The target is the peptidase C39 domain of CyaB, the cyclolysin secretion/processing ATP-binding protein of Bordetella pertussis: QCASVPDSGLLCLVMLARYHGLAADPEQLRHEFAEQAFCSETIQLAARRVGLKVRRHRPAPARLPRAPLPAIALDRQGGYFVLARFEPGADQAVLIQRPGQAPARLGQAEFEALWAGELLLC

The starting binder is a nanobody of 121 residues: QVQLVETGGGLVQPGGSLRLSCTASGFTISDAFMNWVRQAPGKGLEWLSSIFGSGGTTLYADSVKGRFTISRDNAKNTLYLQMNSLQPDDTAVYFCAKLGLSREEAFRVYWGQGTQVTVSS

Here is the predicted structure of the unmutated complex.
């Protein structure tokens, strides 16, 4: 469950919607889904409300560069972040965006320590 | 083209206040994720605050919550940071930043030139 970080899923959905050129109002979505935390099920319902189809996947790490990015990713503490892209290069860096933080460039070991192995893919 | 220009920095005594401004061009500020970020001497970048969405949702880092206020004037396409109760460890270059969320921008961050804030007696 995503109970420990209540707004991260909503904010990641807003960012993903904006990436796809869709309007998403975080206050309207929060109101409409007020009794539910924005975990995977609620994120999928709210995505449909703004014109996105997202589906939950648990890809093997070797398949991750083939995933349609950006995607919403589950962290090990039950929050969500945007997995924006893999940057080619010797260190195989991963660009992520947590809501309300600067973009972060993580090495593979740091990413594996953060990511719980679940994505919400468009 | 995206341009961000910060103004309002300067020298202030401990406990004082400053208001920073960031004038944006090349995009509509109310459509964007806008941020304030600072870099203290010899240190890395520290995110401070964001504002985004039509309703102006705001987020703050714990280190500035209650002392700093982010706001915007959409008619002037300008972002603000009101900084109160300033202390010497708030000394830094302060940057305005846009998170580019369109497909073409792919999470690129656009930076202003920064404005120096120095808190010293």
């Amino acid at each position: 469950q995503c109970a420990s970080v209540p707004d991260s899923g909503l904010l990641c959905l807003v960012m993903l919607a904006r990436y796809h050129g869709l309007a998403a109002d975080p206050e309207q979505l929060r109101h409409e889904f007020a009794e539910q935390a924005f975990c995977s099920e609620t994120i999928q319902l709210a995505a449909r409300r703004v014109g996105l189809k997202v589906r939950r996947h648990r890809p093997a790490p070797a398949r991750l560069p083939r995933a349609p990015l950006p995607a919403i990713a589950l962290d090990r503490q039950g929050g969500y972040f945007v997995l924006a892209r893999f940057e080619p290069g010797a260190d195989q860096a991963v660009l992520i965006q947590r809501p309300g933080q600067a973009p972060a460039r993580l090495g593979q070991a740091e990413f594996e320590a953060l990511w719980a192995g679940e994505l919400l893919l468009c | 083209q995206v341009q961000l220009v910060e103004t309002g920095g300067g020298l202030v005594q401990p406990g004082g206040s400053l208001r920073l401004s960031c004038t944006a061009s090349g995009f509509t500020i109310s459509d964007a994720f806008m941020n304030w970020v600072r870099q203290a001497p010899g240190k890395g970048l520290e995110w401070l605050s964001s504002i985004f969405g039509s309703g102006g949702t705001t987020l703050y880092a714990d280190s500035v919550k209650g002392r700093f206020t982010i706001s915007r004037d959409n008619a002037k396409n300008t972002l603000y940071l009101q900084m109160n109760s300033l202390q010497p460890d708030d000394t830094a270059v302060y940057f305005c930043a846009k998170l580019g969320l369109s497909r073409e921008e792919a999470f690129r961050v656009y930076w202003g030139q920064g404005t120096q804030v120095t808190v010293s007696s």

The site has a helical side, with target L11, M15, R18 and Y19, next to strands carrying V82, A84, R85 and Q97 and a loop running from G100 to P103. The binder's CDR1 and CDR2 loops meet the helical side, its CDR3 spans helix and strands, and its framework residue W47 rests on the target loop. Numbering is sequential along each chain and follows no antibody scheme.

All structures and binding outcomes here are computed predictions, not measurements. Each variant is made from the best design so far, called the parent, which stays in place until a variant improves on it.

## Variant 1: S54R

Binder S54, in CDR2, has no lasting contact with the target. S54R is predicted to leave binding essentially unchanged. The arginine finds no steady partner either, which probably explains why its length and charge add nothing. The starting design remains the parent.

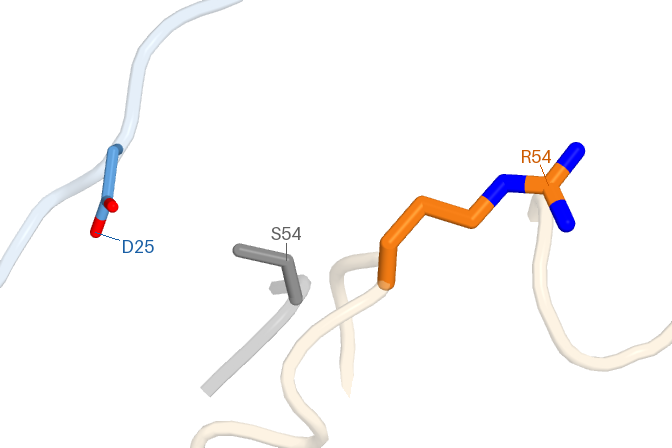
S54R near target D25, with the old side chain in gray, the new one in orange and the target in blue. Dashes in these pictures mark polar contacts in a single prediction; the discussion ignores those that don't recur across predictions.

## Variant 2: S50L, T57H, R103W, F107T

In CDR2, S50 grazes target G100, and T57 grazes target P26 and E27. In CDR3, R103 lies against target Y19, while F107 nestles among target M15, Y19, P70, V82, A84 and Q97. Swapping in these four changes is expected to leave a far weaker binder. The nanobody can no longer be placed reliably on the target. Losing the large ring at 107 is a plausible cause, but this variant cannot separate the changes.

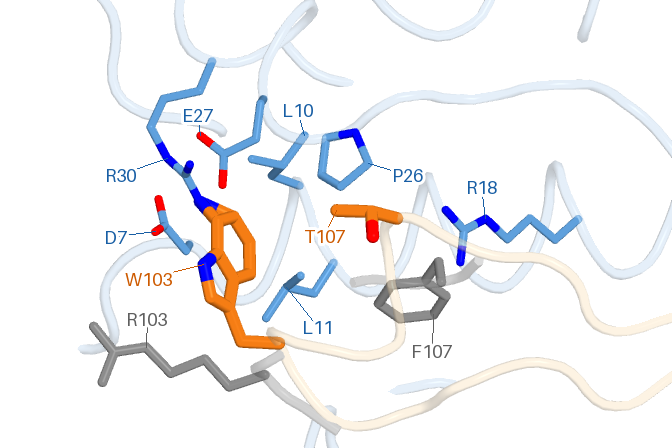
F107T and R103W, with the parent superimposed on the variant and target residues including L11, R18, P26 and E27.

## Variant 3: L99Q

Binder L99, early in CDR3, rests against target Q97. The predicted call on L99Q is sharply reduced binding. The glutamine keeps that contact and even hydrogen bonds to target Q97, but binder F33 loses target M15 and binder F107 loses target Q97. Burying an amide means stripping away its water, and the new bond may not repay that cost.

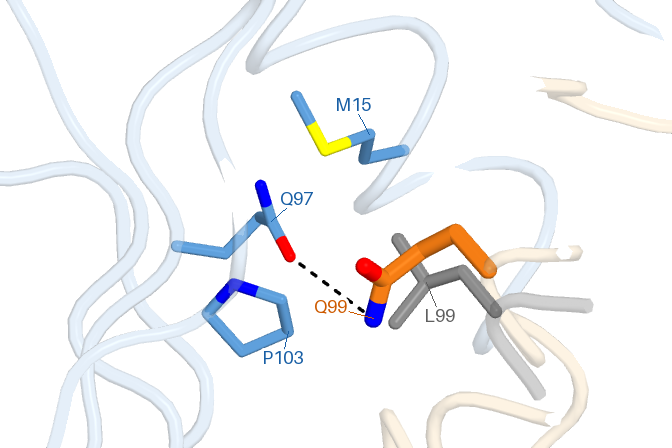
L99Q with target M15, Q97 and P103.

## Variant 4: A106G

Binder A106, in CDR3, hydrogen bonds through its backbone to target R85. The computed verdict on A106G is detrimental. The bond survives, while binder W47 shifts its contacts and leaves target Q101. The contacts offer no clear explanation, though glycine may make the loop more flexible and costlier to hold in place.

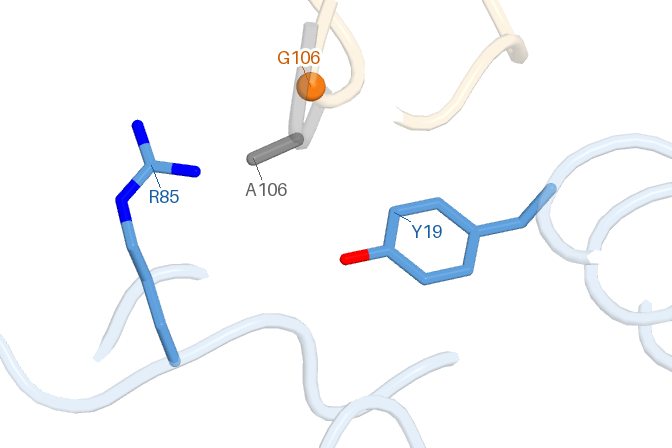
A106G with target Y19 and R85.

## Variant 5: A32D, L99Q, R103L, V109L

A32 in CDR1 just brushes target R18. In CDR3, L99, R103 and V109 touch target Q97, Y19 and P103, respectively. The binder bearing all four changes is predicted to stick far worse than the parent. No dependable bound arrangement emerges. L99Q is already damaging alone, so the result says little about the other three.

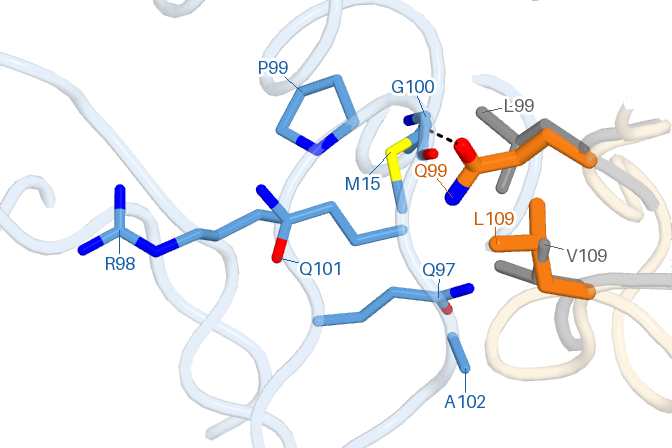
L99Q and V109L, with the parent overlaid on the variant, beside target M15 and the stretch from Q97 to A102.

## Variant 6: S102F

Binder S102, in CDR3, makes only glancing contact with target R18 and Y19. S102F weakens predicted binding. The ring reaches target G21 and binder F33 gains contacts, but binder W47, L99 and L101 lose target G100, Q97 and M15, respectively. Accommodating the bulky ring seems to shift the binder at the expense of existing packing.

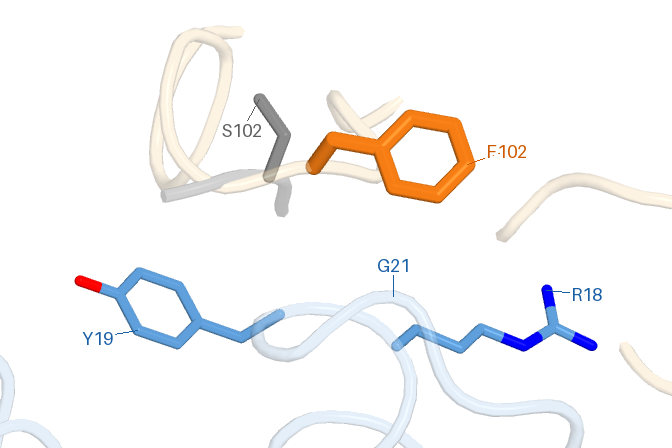
S102F with target R18, Y19 and G21.

## Variant 7: R103F

Binder R103 lies against the ring of target Y19, and here it changes alone. Swapping in R103F is expected to leave a much weaker binder. Its position on the target becomes uncertain, so no new contacts can be trusted. Arginine offers a flexible chain and a positive charge that can interact favorably with an aromatic ring, and phenylalanine may be a poor substitute for these.

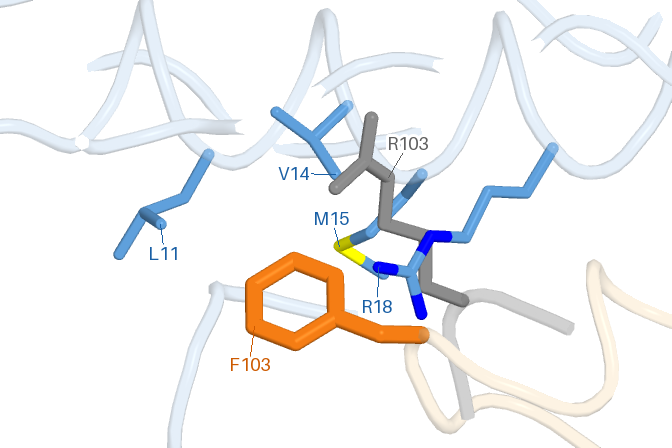
R103F, with the parent superimposed on the variant, beside target L11, V14, M15 and R18.

## Variant 8: F107S

Binder F107 occupies the largely hydrophobic pocket formed by target M15, Y19, P70, V82 and A84. For F107S, the prediction is greatly reduced binding. The complex has no well-defined arrangement. A small polar serine presumably leaves the pocket unfilled, suggesting that this position anchors CDR3, a reading that also fits the threonine in variant 2.

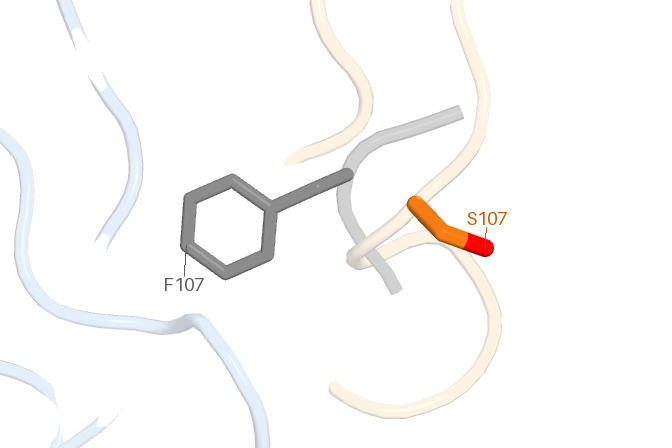
F107S, with the parent overlaid on the variant and no target residue near enough to draw.

## Variant 9: F33W

Binder F33, in CDR1, touches target M15. The computed verdict on F33W is beneficial. Tryptophan spreads across target L11, V14 and M15, and binder L99 now reaches target M15 too. The larger ring system probably helps by covering more of the helix's hydrophobic face. This variant becomes the parent.

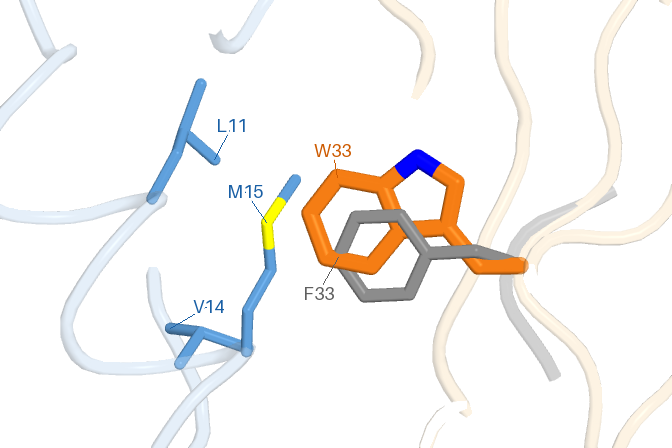
F33W with target L11, V14 and M15.

## Variant 10: W33Y

Binder W33 now covers target L11, V14 and M15. With W33Y, the binder is predicted to stick less well than the parent. Tyrosine keeps only target M15, as phenylalanine does, and binder L99 loses its contact with that methionine. A new hydrogen bond from binder T57 to target E27 apparently fails to compensate. The breadth of the ring seems to matter more than simply being aromatic.

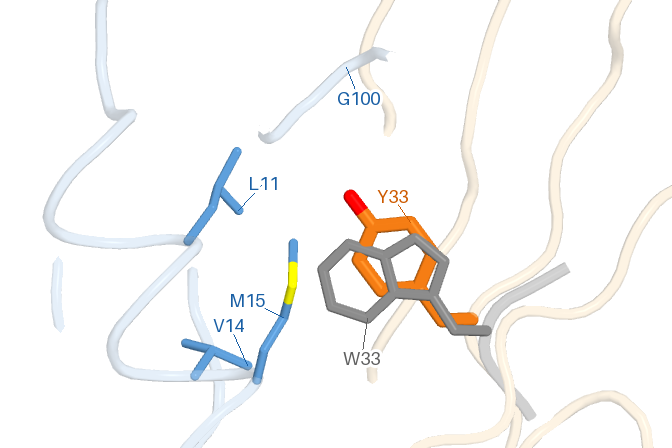
W33Y with target L11, V14, M15 and G100.

## Variant 11: G55S

Binder G55, in CDR2, has no consistent partner on the target. G55S leaves modelled binding about the same. The serine also stays unengaged, which may be why it matters so little. Elsewhere, binder W33 picks up target R18, while binder R103 loses a hydrogen bond to target H20. The parent is retained.

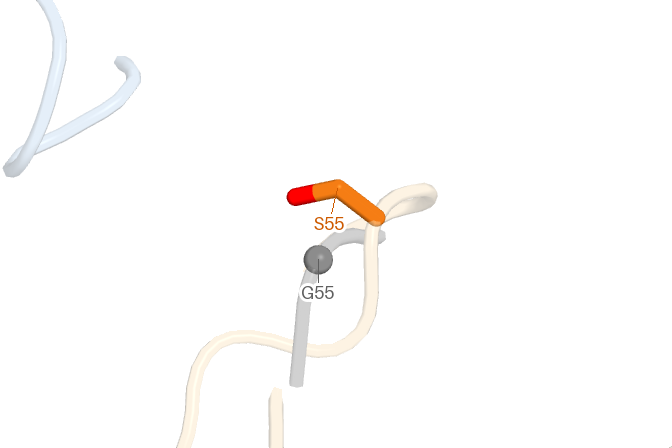
G55S, with no target residue close enough to show.

## Variant 12: S30K, W33F, G55S, R103P

S30 in CDR1 and G55 in CDR2 make no stable contacts. Binder W33 covers the target helix, and binder R103 touches target Y19 and hydrogen bonds to target H20. Swapping in this set is expected to leave a weaker binder.

Binder F33 reaches only target M15, and binder L99 and F107 both lose that residue. Binder S55 bonds to target D25, while the new proline keeps target Y19 but not the bond to H20. Giving up tryptophan probably contributes to the decline, although its share is not isolated. The proline shows that a defined complex can be modelled without arginine at 103.

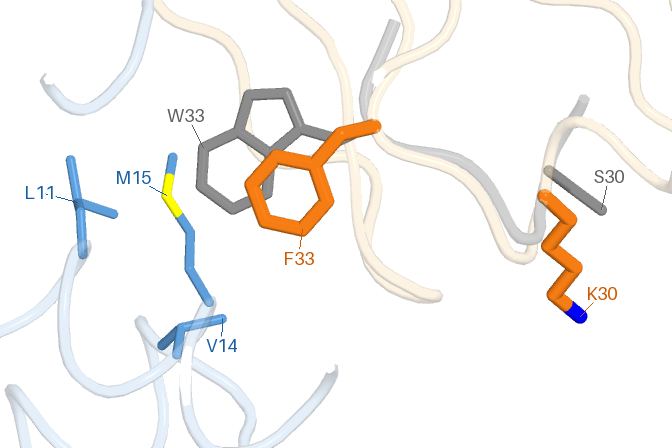
W33F and S30K with target L11, V14 and M15.

## Variant 13: W33L, T57K, L99N, A106E

Binder W33 and L99 share target M15, with L99 also touching target Q97. Binder T57 skims target P26 and E27, and the backbone of binder A106 bonds to target R85. The predicted call on this combination is severely reduced binding. No reliable placement is found, so there is no evidence that the new charges pair with target E27 or R85. Reduced hydrophobic cover around target M15 is one possible cause.

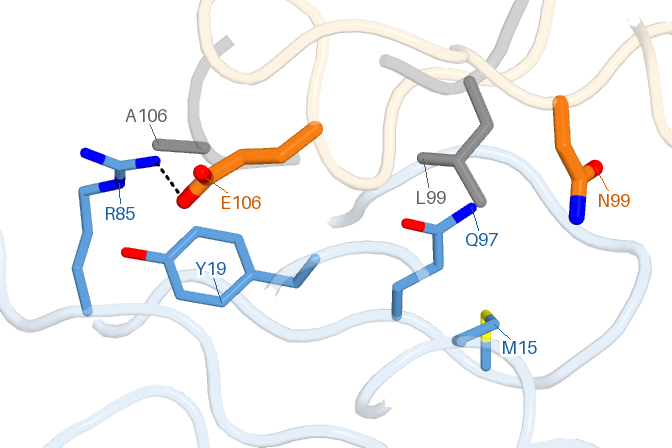
A106E and L99N with target M15, Y19, R85 and Q97.

## Variant 14: F52I, G55S, E104L, V109Y

In CDR2, F52 touches target L11 and P26, and in CDR3, V109 touches target P103. Binder G55 and E104 have no steady partners. The computed verdict on these four changes is beneficial, and all pass into the new parent.

Binder Y109 keeps target P103 and adds both packing and a hydrogen bond with target Q97. Binder I52 retains only target P26, binder S55 bonds to target D25, and binder L104 remains unengaged. Tyrosine plausibly suits its spot, offering a ring to the proline and a hydroxyl to the glutamine, but the gain belongs to the set as a whole.

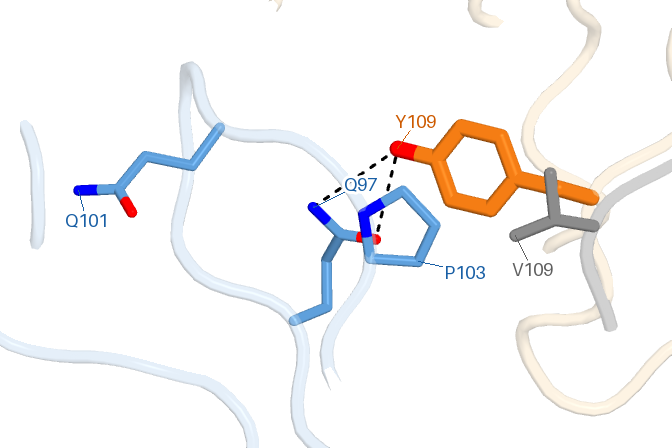
V109Y with target Q97, Q101 and P103.

## Variant 15: R103V

In this parent, binder R103 still leans on target Y19. The binder bearing R103V is predicted to stick far worse than the parent. As with phenylalanine, its placement becomes unreliable. Hydrophobicity alone seems insufficient here, and since the proline variant keeps a defined complex, loop shape may matter alongside the contact with target Y19.

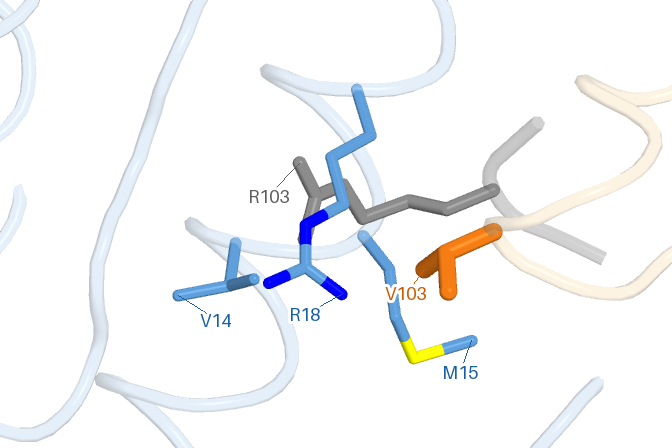
R103V, with the parent superimposed on the variant, beside target V14, M15 and R18.

## Variant 16: S54G

Binder S54 still makes no lasting contact from its place in CDR2. S54G slightly strengthens predicted binding. The glycine has no steady partner itself, but the backbone of neighboring G53 now hydrogen bonds to target R18, which gives up its bond to binder D31. Glycine allows backbone angles that are unfavorable for serine or arginine, and may let the loop turn toward the helix. The change is carried forward.

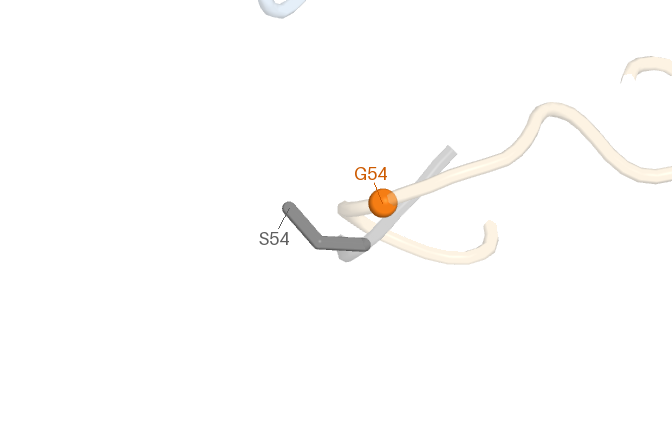
S54G, with no target residue within drawing range.

## Variant 17: W33V, G53D, R103F, Y109V

Binder W33 covers target L11, V14 and M15, and binder G53 bonds to target R18. In CDR3, R103 meets target Y19, and Y109 meets target Q97 and P103. Swapping in all four changes is expected to leave a far weaker binder. The modelled complex is too uncertain to read for contacts. R103F is very harmful alone in an earlier parent, and shrinking two aromatic residues may add to the damage.

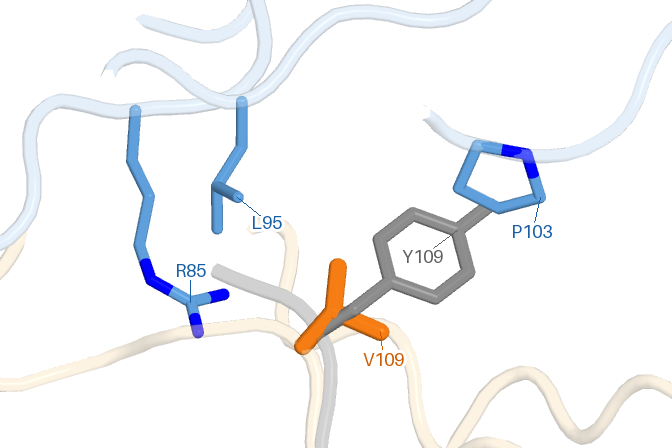
Y109V, with the parent overlaid on the variant, beside target R85, L95 and P103.

## Variant 18: F107M

Binder F107 fills the pocket lined by target M15, Y19, P70, V82 and A84. The predicted call on F107M is no appreciable effect on binding. Methionine touches the same residues and adds a backbone hydrogen bond to target Q97, which in turn loses its packing with binder L99 and its bond to binder Y109. Set beside serine, this suggests that the pocket needs hydrophobic bulk but not necessarily a ring. The parent keeps F107.

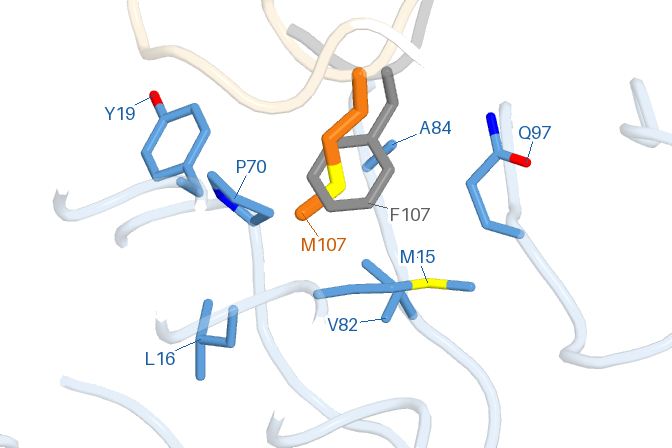
F107M with target M15, L16, Y19, P70, V82, A84 and Q97.

## The resulting design

The best design overall is variant 16, which carries F33W, F52I, S54G, G55S, E104L and V109Y and is predicted to bind far better than the starting nanobody.

Its sequence is: QVQLVETGGGLVQPGGSLRLSCTASGFTISDAWMNWVRQAPGKGLEWLSSIIGGSGTTLYADSVKGRFTISRDNAKNTLYLQMNSLQPDDTAVYFCAKLGLSRLEAFRYYWGQGTQVTVSS

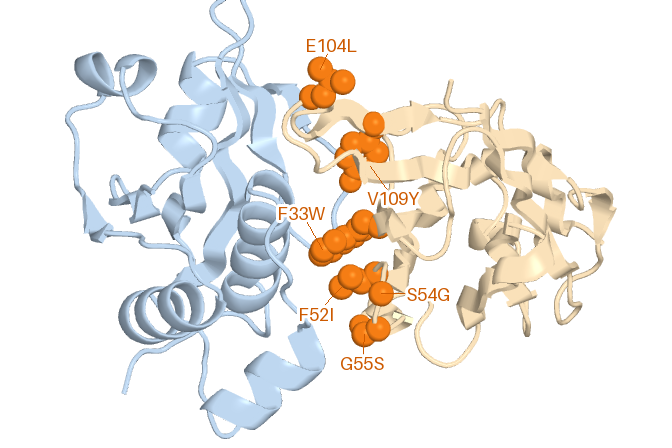
The whole final complex, with the target in pale blue, the binder in pale orange and the side chains that differ from the start as orange spheres.

The predictions favor a binder that surrounds target M15 with hydrophobic side chains, supplied here by W33, L99, L101 and F107. Binder position 33 does best with tryptophan, which spans more of the helix than phenylalanine or tyrosine. Position 107 calls for a large nonpolar residue, either phenylalanine or methionine. Leucine is favored at 99, and arginine at 103 against target Y19.

Around this core, the backbones of binder G53, L101 and A106 hydrogen bond to target R18, Y19 and R85, respectively, while framework residues L45, W47 and W111 lie along the target loop from G100 to P103. Tyrosine at binder 109 bridges target Q97 and P103, though its support comes only from a combined change. Glycine is slightly favored at binder 54, but disfavored at 106.

The predictions argue against small polar residues at binder 107, an amide at 99, a bulky ring at 102, and phenylalanine or valine at 103. Above all, they favor keeping the hydrophobic packing around target M15 over trading it for an extra hydrogen bond.